Engineer: The target is the Orf172 DNA-binding domain-containing protein of bacteriophage T5, and the binder is a nanobody. Residue numbers simply count along each chain as shown.
Target sequence: MEKQQFLYLVKVQNKHTGEVFVKLGYTGEILRRRKELSARNEHYEYSEYRLFRHDNKSKGYFYDEQTIHDVSSPYRARINRYAMPDGYTECYEYMYIYTLIECLHILGYRSVYDELPEPPQMFAWN
Starting nanobody: QVQLVESGGGLVQPGRSLRLSCAASGYTVRDYILAWYRQAPGKQRELVASIFLLDKTLYADSVKGRFTISRDNGKNTVYLQMNSLKPEDTAVYYCNVSQLNYWGQGTQVTVSS

Structure prediction before any mutation:
Amino acid sequence: MEKQQFLYLVKVQNKHTGEVFVKLGYTGEILRRRKELSARNEHYEYSEYRLFRHDNKSKGYFYDEQTIHDVSSPYRARINRYAMPDGYTECYEYMYIYTLIECLHILGYRSVYDELPEPPQMFAWN
Amino acid sequence: QVQLVESGGGLVQPGRSLRLSCAASGYTVRDYILAWYRQAPGKQRELVASIFLLDKTLYADSVKGRFTISRDNGKNTVYLQMNSLKPEDTAVYYCNVSQLNYWGQGTQVTVSS
Repeated sequence: MEKQQFLYLVKVQNKHTGEVFVKLGYTGEILRRRKELSARNEHYEYSEYRLFRHDNKSKGYFYDEQTIHDVSSPYRARINRYAMPDGYTECYEYMYIYTLIECLHILGYRSVYDELPEPPQMFAWN
Repeated sequence: QVQLVESGGGLVQPGRSLRLSCAASGYTVRDYILAWYRQAPGKQRELVASIFLLDKTLYADSVKGRFTISRDNGKNTVYLQMNSLKPEDTAVYYCNVSQLNYWGQGTQVTVSS
């Protein structure tokens, strides 16, 4: 029984400094992976997951993820591996998310799930 | 002030080639991710090719093997070499900087018998 593969983007925030990054990852079990990331990287908060699937294929997701990281390598965030032991080489400054989405799109991936941020508390007395 | 000017479009027969140019002013093309996009009538704008730092490239499947993106840092210009053109390549082509989101007039490419 084959597990469904995903590429994902996730917002990563340093709990101590407030600095925000984006991580590009690959998984066959997204719910387990969310749990692992939070447990292993306790100094960071993971939110706003976006899941992507390829239009036509179910294999080669790992290779495509590596391709995107390779072309993006000059833009990697410098993250201390002791503070983020799982995935510290897979993060970028948050504004790079738009380029990551373009890379996913050009390689034939489309969003199939976007976790929305909590709505802002808007104060209006009208 | 940043400016991007696309040129090199035209009307060509299927199987022919065109080279598009994107001349930049106000910034250095060496330091940015540059890309070519296209928009056919009634369709959304789509990314066709990107050139990253260290001259690594990505291509849409529909153009891979036929189109080549490149840059000439001495001329501050990005190119799109389009070989083996097909009618489905007909579109307005735009150059843009991935980190800056603004659009010029583009250059029309029409591939027709």
How does this starting design sit?

Analyst: It lies across helical parts of the target, and its second loop, CDR2, does most of the work. There, binder Phe52 rests against target Val71 and Cys103, Leu53 covers Pro74 and Tyr75, and Leu58 nestles among Val71, Cys103 and Ile106. Lys56 forms a salt bridge with target Asp70. Ile33 in CDR1 meets Tyr75 and Tyr96. Around target Glu102, framework Tyr37 and CDR3 Ser98 each supply a hydrogen bond, while framework Leu47 touches Glu102 and Ile106. All of these structures, and every gain, loss or null result we discuss, are calculated, not measured at the bench.

Engineer: The first mutant carries L53T and Y59I, both in CDR2. Leu53 covers Pro74 and Tyr75; Tyr59 only grazes Ile106. What happens?

Analyst: The pair is predicted to be deleterious, so the starting design remains the incumbent. The model finds no dependable placement for the mutant, so there are no new contacts to read. The two replacements came together, and nothing here separates their effects.

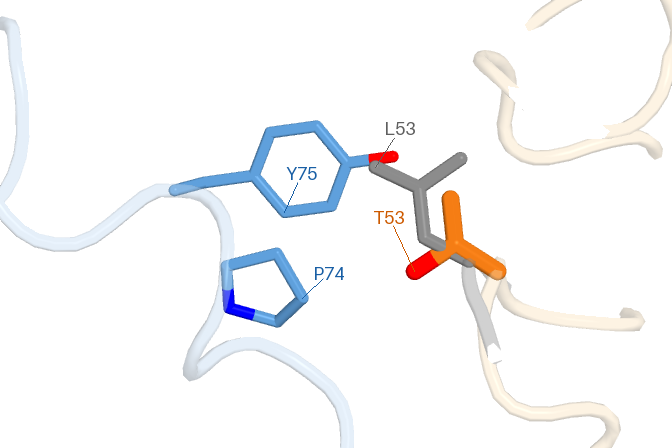
Close-up of L53T, with the old side chain in gray, the new one in orange and target residues Pro74 and Tyr75 in blue. Dashes in these pictures mark polar contacts in a single prediction; the description keeps to bonds found in a majority of the models.

Engineer: Now L53W alone, at the same spot over Pro74 and Tyr75. Does a broad aromatic side chain suit it?

Analyst: Predicted affinity is much lower, and the incumbent stays. Again the mutant has no reliable modelled position. Tryptophan is far bulkier than leucine, so a poor fit against Pro74 and Tyr75 is a reasonable inference, though no contacts are available to confirm it.

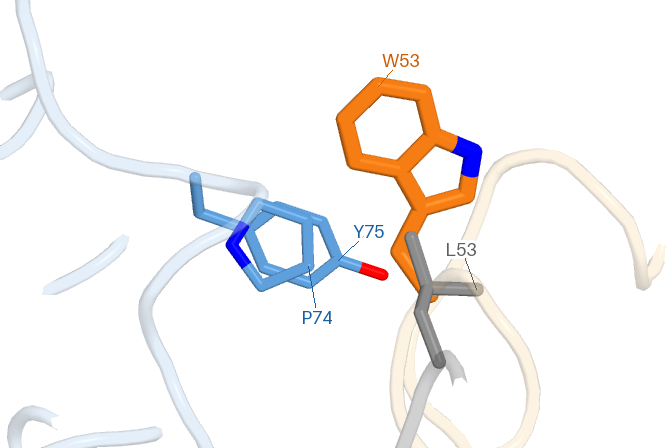
Close-up of L53W beside target residues Pro74 and Tyr75.

Engineer: Next, F52A with Y59G. Phe52 lies on Val71 and Cys103, and Tyr59 is the residue that grazes Ile106. What do the predictions say about trimming both?

Analyst: This mutant is computed to be strongly unfavorable, and the incumbent is unchanged. Its placement is unresolved. Alanine removes the whole ring at 52, which probably costs contact with Val71 and Cys103, but the glycine at 59 may contribute too.

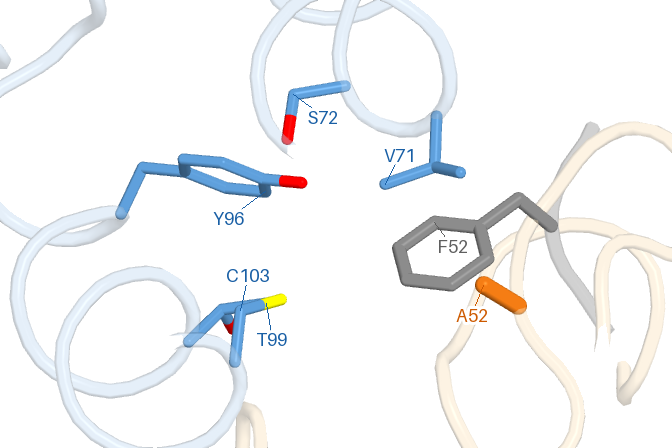
Close-up of F52A, with target residues Val71, Ser72, Tyr96, Thr99 and Cys103.

Engineer: The next mutant has four replacements: L53I, L54I and L58M in CDR2, and S98G in CDR3. What is at stake?

Analyst: Leu53 and Leu58 hold their nonpolar contacts, Leu54 lightly touches Pro74, and Ser98 hydrogen-bonds to Glu102. Together the four are predicted to weaken binding severely, so the incumbent holds. No trustworthy pose emerges. Glycine has no side chain with which to keep the Ser98 bond, but that is only one possible cause among four.

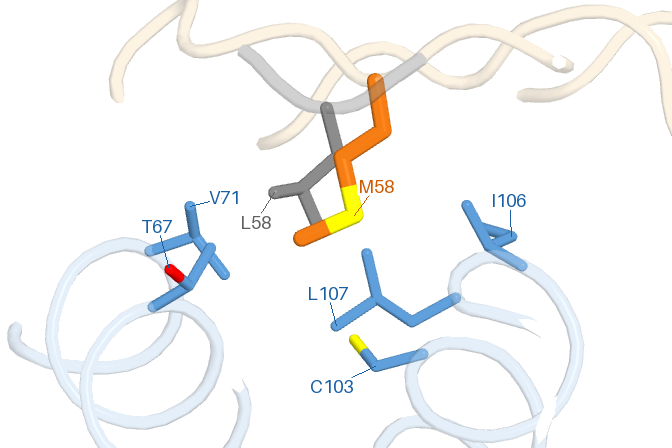
Close-up of L58M, with target residues Thr67, Val71, Cys103, Ile106 and Leu107.

Engineer: Back to position 52 with a single replacement, F52N. The old ring touches Val71 and Cys103. Can a small polar side chain serve there?

Analyst: The predictions say no: F52N is strongly deleterious, and the incumbent remains. The model cannot settle the mutant's position. Asparagine is polar and lacks a ring, so it is likely a poor partner for Val71 and Cys103.

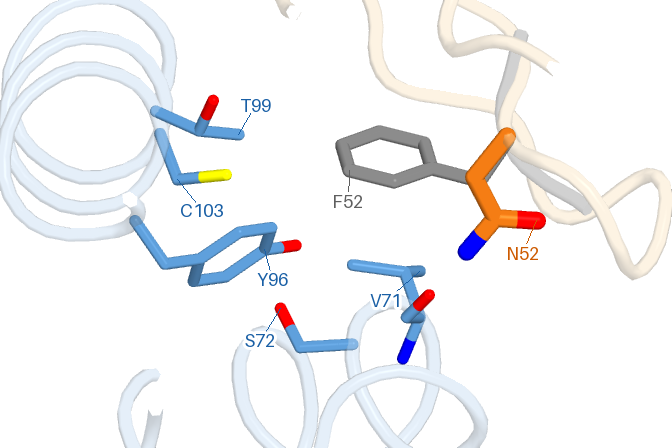
Close-up of F52N, laid onto the incumbent's pose, with target residues Val71, Ser72, Tyr96, Thr99 and Cys103.

Engineer: Another set of four, all in CDR2: L53D, K56R, L58I and Y59H. Lys56 bridges to Asp70 and also touches Val71; the other three have the contacts you described. How does it fare?

Analyst: Predicted affinity is far lower, and the incumbent stays in place. No firm pose is available for this one either. Arginine keeps the positive charge at 56, so loss of charge there is not an obvious explanation. The four effects cannot be untangled.

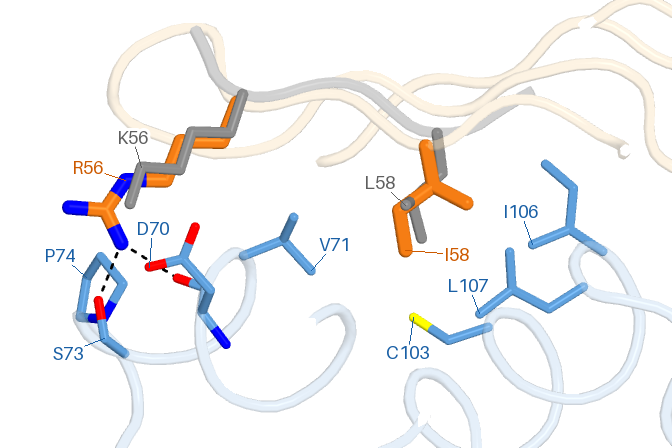
Close-up of L58I and K56R, with target residues Asp70, Val71, Ser73, Pro74, Cys103, Ile106 and Leu107.

Engineer: Then F52Y, which keeps a ring against Val71 and Cys103 but adds a hydroxyl. What follows?

Analyst: It is predicted to be neutral, so the incumbent is not replaced. Tyr52 touches the same two residues, and the Lys56 side chain gains a hydrogen bond to the backbone of Asp70. The likely reason for the small effect is that the aromatic ring is preserved.

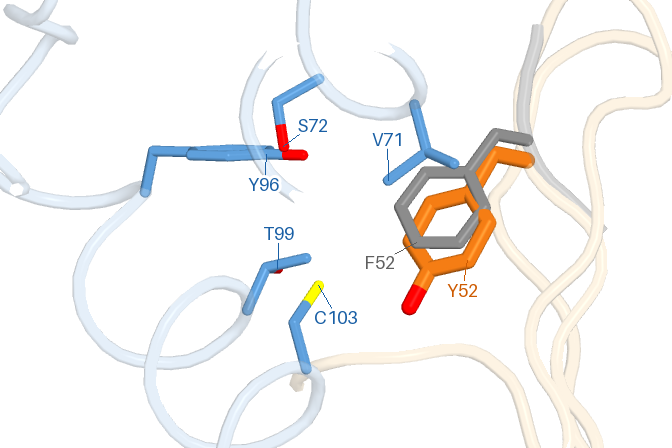
Close-up of F52Y, with target residues Val71, Ser72, Tyr96, Thr99 and Cys103.

Engineer: The next mutant joins Y59W in CDR2 to Q99Y in CDR3. Tyr59 grazes Ile106, and Gln99 makes slight contact with Tyr75. Do larger aromatics change the picture?

Analyst: The pair is computed to be unfavorable, and the incumbent stands. Trp59 still only grazes Ile106, while Tyr99 now lies against target Tyr98. Lys56 gains a hydrogen bond to the Asp70 backbone, and Ser98 gains one to Thr99. These added contacts do not explain the loss.

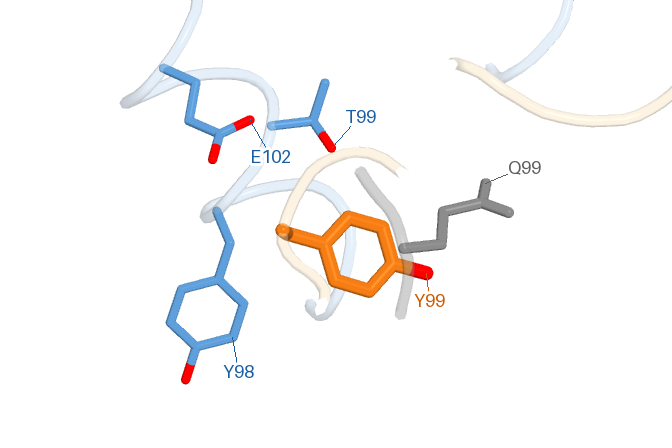
Close-up of Q99Y, with the incumbent laid onto the mutant's pose and target residues Tyr98, Thr99 and Glu102.

Engineer: Position 53 again, this time L53R alone. Leucine there covers Pro74 and Tyr75. What does a long, charged side chain do?

Analyst: L53R is predicted to strengthen binding, and this mutant becomes the new incumbent. Arg53 still covers Pro74 and Tyr75, and its backbone now hydrogen-bonds to Tyr75. That extra bond may account for the gain, since the side chain's existing contacts are retained.

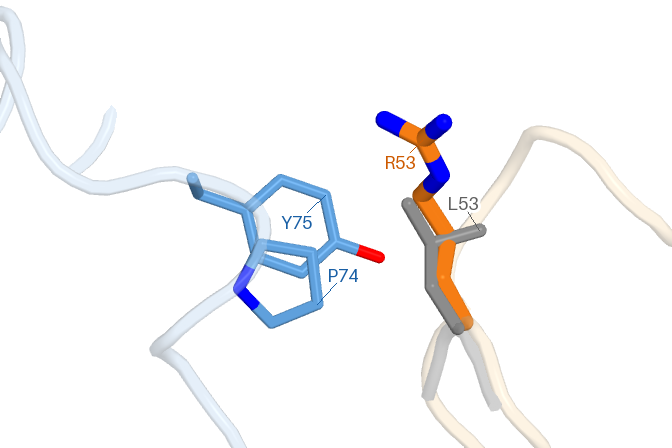
Close-up of L53R, with target residues Pro74 and Tyr75.

Engineer: Starting from the Arg53 design, the next mutant has T57Y in CDR2 and S98T in CDR3. What do the old residues do now?

Analyst: Thr57 just brushes Val71, while Ser98 hydrogen-bonds to both Thr99 and Glu102 in this incumbent. The two replacements are predicted to be deleterious together, so the Arg53 design is kept. Tyr57 still just brushes Val71. Thr98 keeps the bond to Thr99 but not the one to Glu102, a plausible part of the cost, though the replacements are not tested apart.

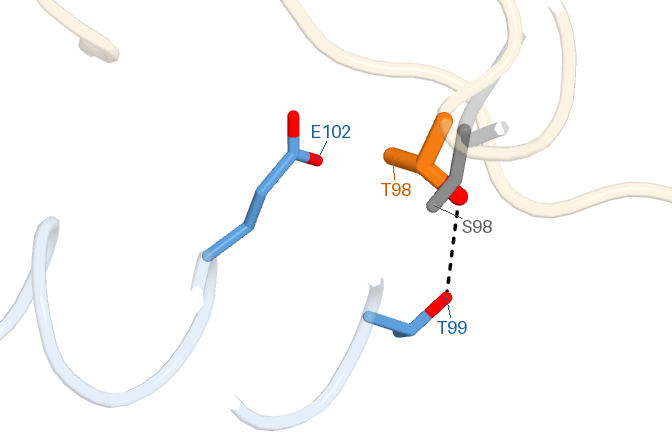
Close-up of S98T, with target residues Thr99 and Glu102.

Engineer: S98M alone, then. It trades a small polar residue, bonded to Thr99 and Glu102, for a longer, largely nonpolar one. Does that matter?

Analyst: Its computed effect is neutral, and the Arg53 design remains the incumbent. Met98 exchanges the hydrogen bonds for side-chain packing against the same two residues. Lys56 also reaches Pro74, while Leu58 loses touch with Val71. The new packing probably offsets the lost bonds.

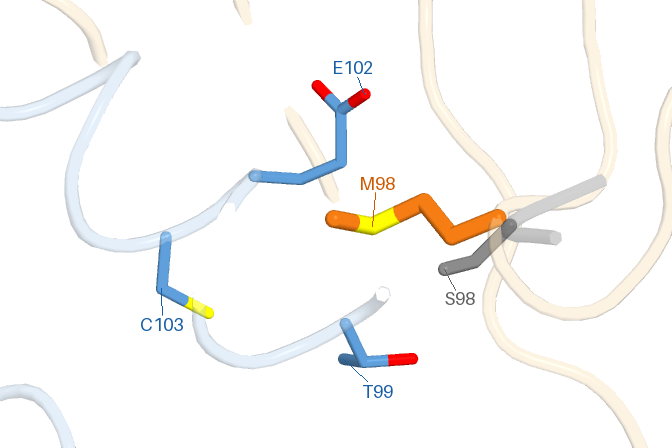
Close-up of S98M, with the incumbent laid onto the mutant's pose and target residues Thr99, Glu102 and Cys103.

Engineer: Next is F52I. In the incumbent, Phe52 touches Val71, Tyr75 and Cys103. Is a nonpolar side chain without a ring enough?

Analyst: Apparently not: predicted affinity is much lower, and the incumbent is retained. The mutant's placement cannot be relied on. Isoleucine is nonpolar but not aromatic, which suggests that greasiness alone does not satisfy this position.

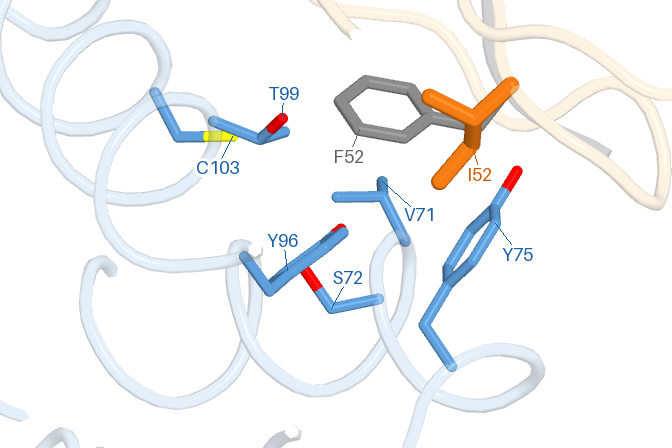
Close-up of F52I, laid onto the incumbent's pose, with target residues Val71, Ser72, Tyr75, Tyr96, Thr99 and Cys103.

Engineer: Four at once: T57K, L58F and Y59F in CDR2, with S98P in CDR3. Leu58 has the firmest nonpolar contacts of the group, Ser98 has its hydrogen bonds, and Thr57 and Tyr59 touch the target only lightly. What is the verdict?

Analyst: The combination is predicted to weaken binding greatly, leaving the Arg53 design in place. The model gives no settled pose. Proline cannot offer the side-chain hydroxyl that serine has, but the loss cannot be pinned on that or on any other single replacement.

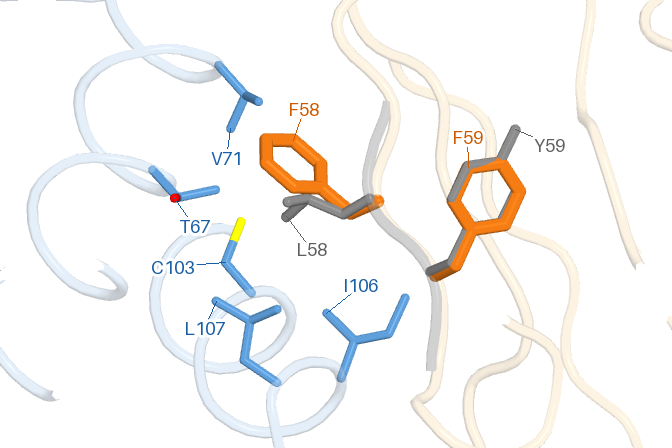
Close-up of L58F and Y59F, laid onto the incumbent's pose, with target residues Thr67, Val71, Cys103, Ile106 and Leu107.

Engineer: Another four: I33L in CDR1, L54F and L58R in CDR2, and S98R in CDR3. Ile33 now touches Tyr75, Leu54 lightly meets Pro74, and Leu58 and Ser98 are as before. What comes of it?

Analyst: This mutant is computed to be strongly unfavorable, so the incumbent does not move. Its pose is also uncertain. A charged arginine at 58 would sit poorly among Val71, Cys103 and Ile106, a likely contributor, but three other replacements came with it.

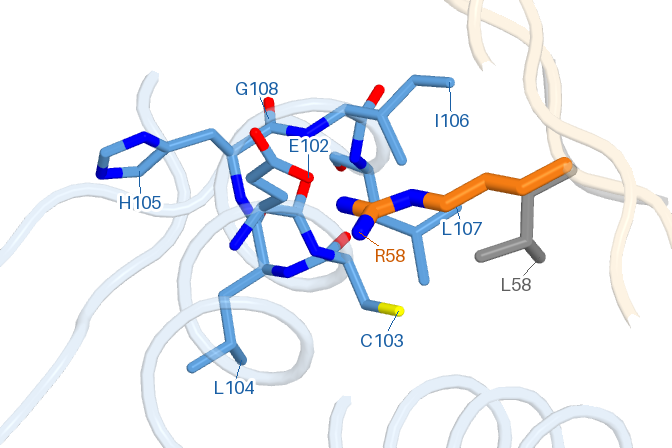
Close-up of L58R, laid onto the incumbent's pose, with target residues Glu102, Cys103, Leu104, His105, Ile106, Leu107 and Gly108.

Engineer: The next set spans all three loops: I33V, R53S, S98M and N101D. Ile33 touches Tyr75, Arg53 covers Pro74 and Tyr75 with a backbone bond to the latter, Ser98 bonds to Thr99 and Glu102, and Asn101 has no lasting target contact. How do they do together?

Analyst: Predicted affinity is higher, and this mutant takes over as the incumbent. Val33 touches Thr99 as well as Tyr75. Ser53 keeps the backbone bond to Tyr75 and adds a side-chain one, Met98 packs against Thr99 and Glu102, and the Asp31 backbone also bonds to Tyr75. Asp101 still has no steady contact. The additional bonds to Tyr75 may help, but credit belongs to the set.

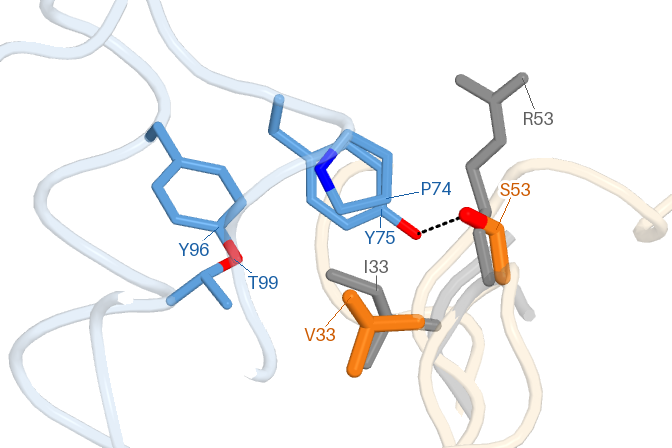
Close-up of I33V and R53S, with target residues Pro74, Tyr75, Tyr96 and Thr99.

Engineer: From that new incumbent, M98N and Q99W change neighbors in CDR3. Met98 packs on Thr99 and Glu102; Gln99 lightly touches Tyr75, Tyr96 and Thr99. What changes?

Analyst: The pair is predicted to be severely deleterious, and the incumbent is kept. Asn98 loses steady contact with the target, while Trp99 settles against Tyr98 and Thr99. Lys56 gains a hydrogen bond to the Asp70 backbone. Losing Met98's packing is a plausible cause, but Trp99 could also be at fault.

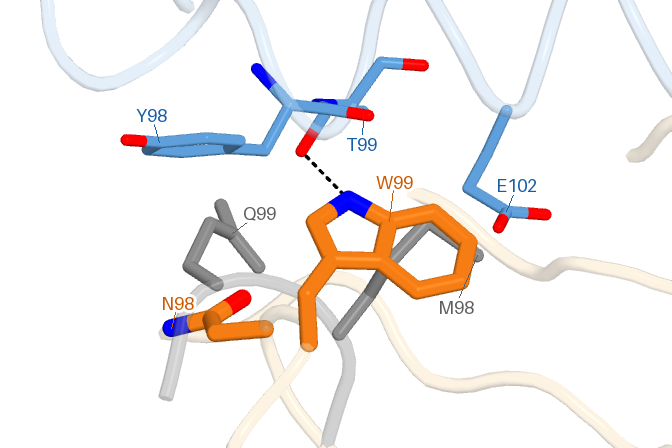
Close-up of Q99W and M98N, with the incumbent laid onto the mutant's pose and target residues Tyr98, Thr99 and Glu102.

Engineer: Next, F52Y returns, now paired with Y59V. Phe52 touches Val71, Tyr75 and Cys103, and Tyr59 still grazes Ile106. What is the result?

Analyst: The pair is predicted to be beneficial and becomes the incumbent. Tyr52 preserves all three contacts, Val59 still grazes Ile106, and neighboring Ala60 now touches Ile106 too. That added nonpolar contact may help. F52Y alone was neutral in the starting design, but this background differs, so the gain cannot be assigned to Y59V.

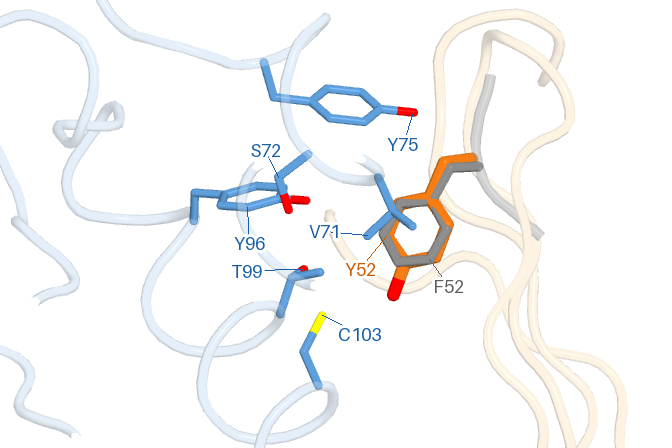
Close-up of F52Y, with target residues Val71, Ser72, Tyr75, Tyr96, Thr99 and Cys103.

Engineer: V33I puts the original CDR1 residue back into this incumbent. Val33 touches Tyr75 and Thr99. Does one extra methylene group matter?

Analyst: It is computed to be strongly unfavorable, and the incumbent survives. The model cannot place this mutant dependably. Isoleucine is slightly larger, so tighter space in the present background is possible, but the contacts do not explain so large a drop.

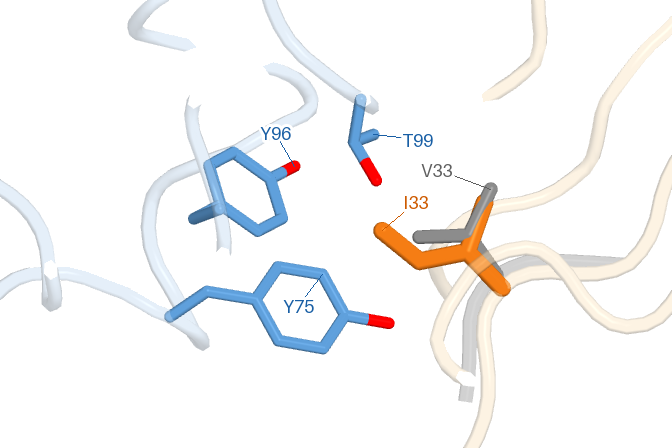
Close-up of V33I, laid onto the incumbent's pose, with target residues Tyr75, Tyr96 and Thr99.

Engineer: Which design is best overall, and how does it compare with the start?

Analyst: The best is the mutant that brought in Tyr52 and Val59. It also carries Val33, Ser53, Met98 and Asp101, and its predicted affinity is far higher than that of the starting design.
Final nanobody: QVQLVESGGGLVQPGRSLRLSCAASGYTVRDYVLAWYRQAPGKQRELVASIYSLDKTLVADSVKGRFTISRDNGKNTVYLQMNSLKPEDTAVYYCNVMQLDYWGQGTQVTVSS

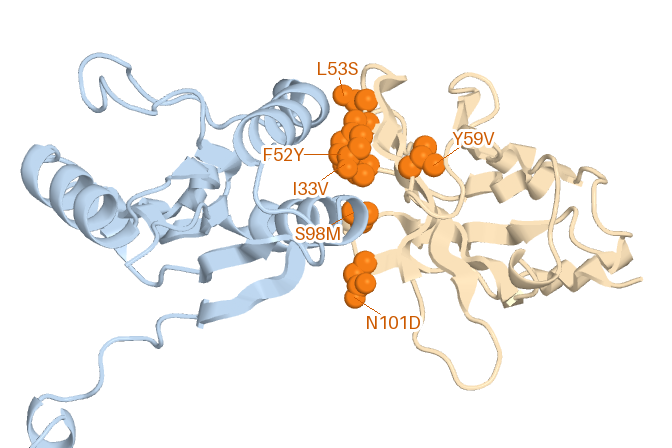
The whole final complex, with the target in pale blue, the binder in pale orange and the side chains that differ from the start as orange spheres.

Engineer: What, then, does this target want from a binder?

Analyst: The predictions most clearly favor an aromatic ring at binder position 52, against Val71, Tyr75 and Cys103. Phenylalanine and tyrosine both serve, whereas asparagine and isoleucine each fail alone.

At 53, beside Pro74 and Tyr75, they favor arginine over leucine, and serine works within the improved set. Tryptophan is the one to avoid; threonine, isoleucine and aspartate appear only in losing combinations.

Leucine at 58 is the safest choice for the nonpolar patch of Val71, Cys103 and Ile106. Methionine, isoleucine, phenylalanine and arginine all accompany large losses, though never alone. Lysine at 56 is worth keeping for its salt bridge with Asp70; arginine there has not been tested by itself.

Near Thr99 and Glu102, position 98 accepts serine's hydrogen bonds or methionine's packing about equally when tested singly. Asparagine, glycine, threonine, proline and arginine are doubtful, having lost only in company. Tyr37 and Leu47 support the same area and are never varied.

At 33, valine is favored in the final background, where isoleucine is costly. Valine at 59 belongs to a winning pair, so its own value remains open. Overall, the predictions favor a ring at 52, nonpolar packing at 58, a positive charge facing Asp70, and hydrogen bonds to Tyr75 and Glu102.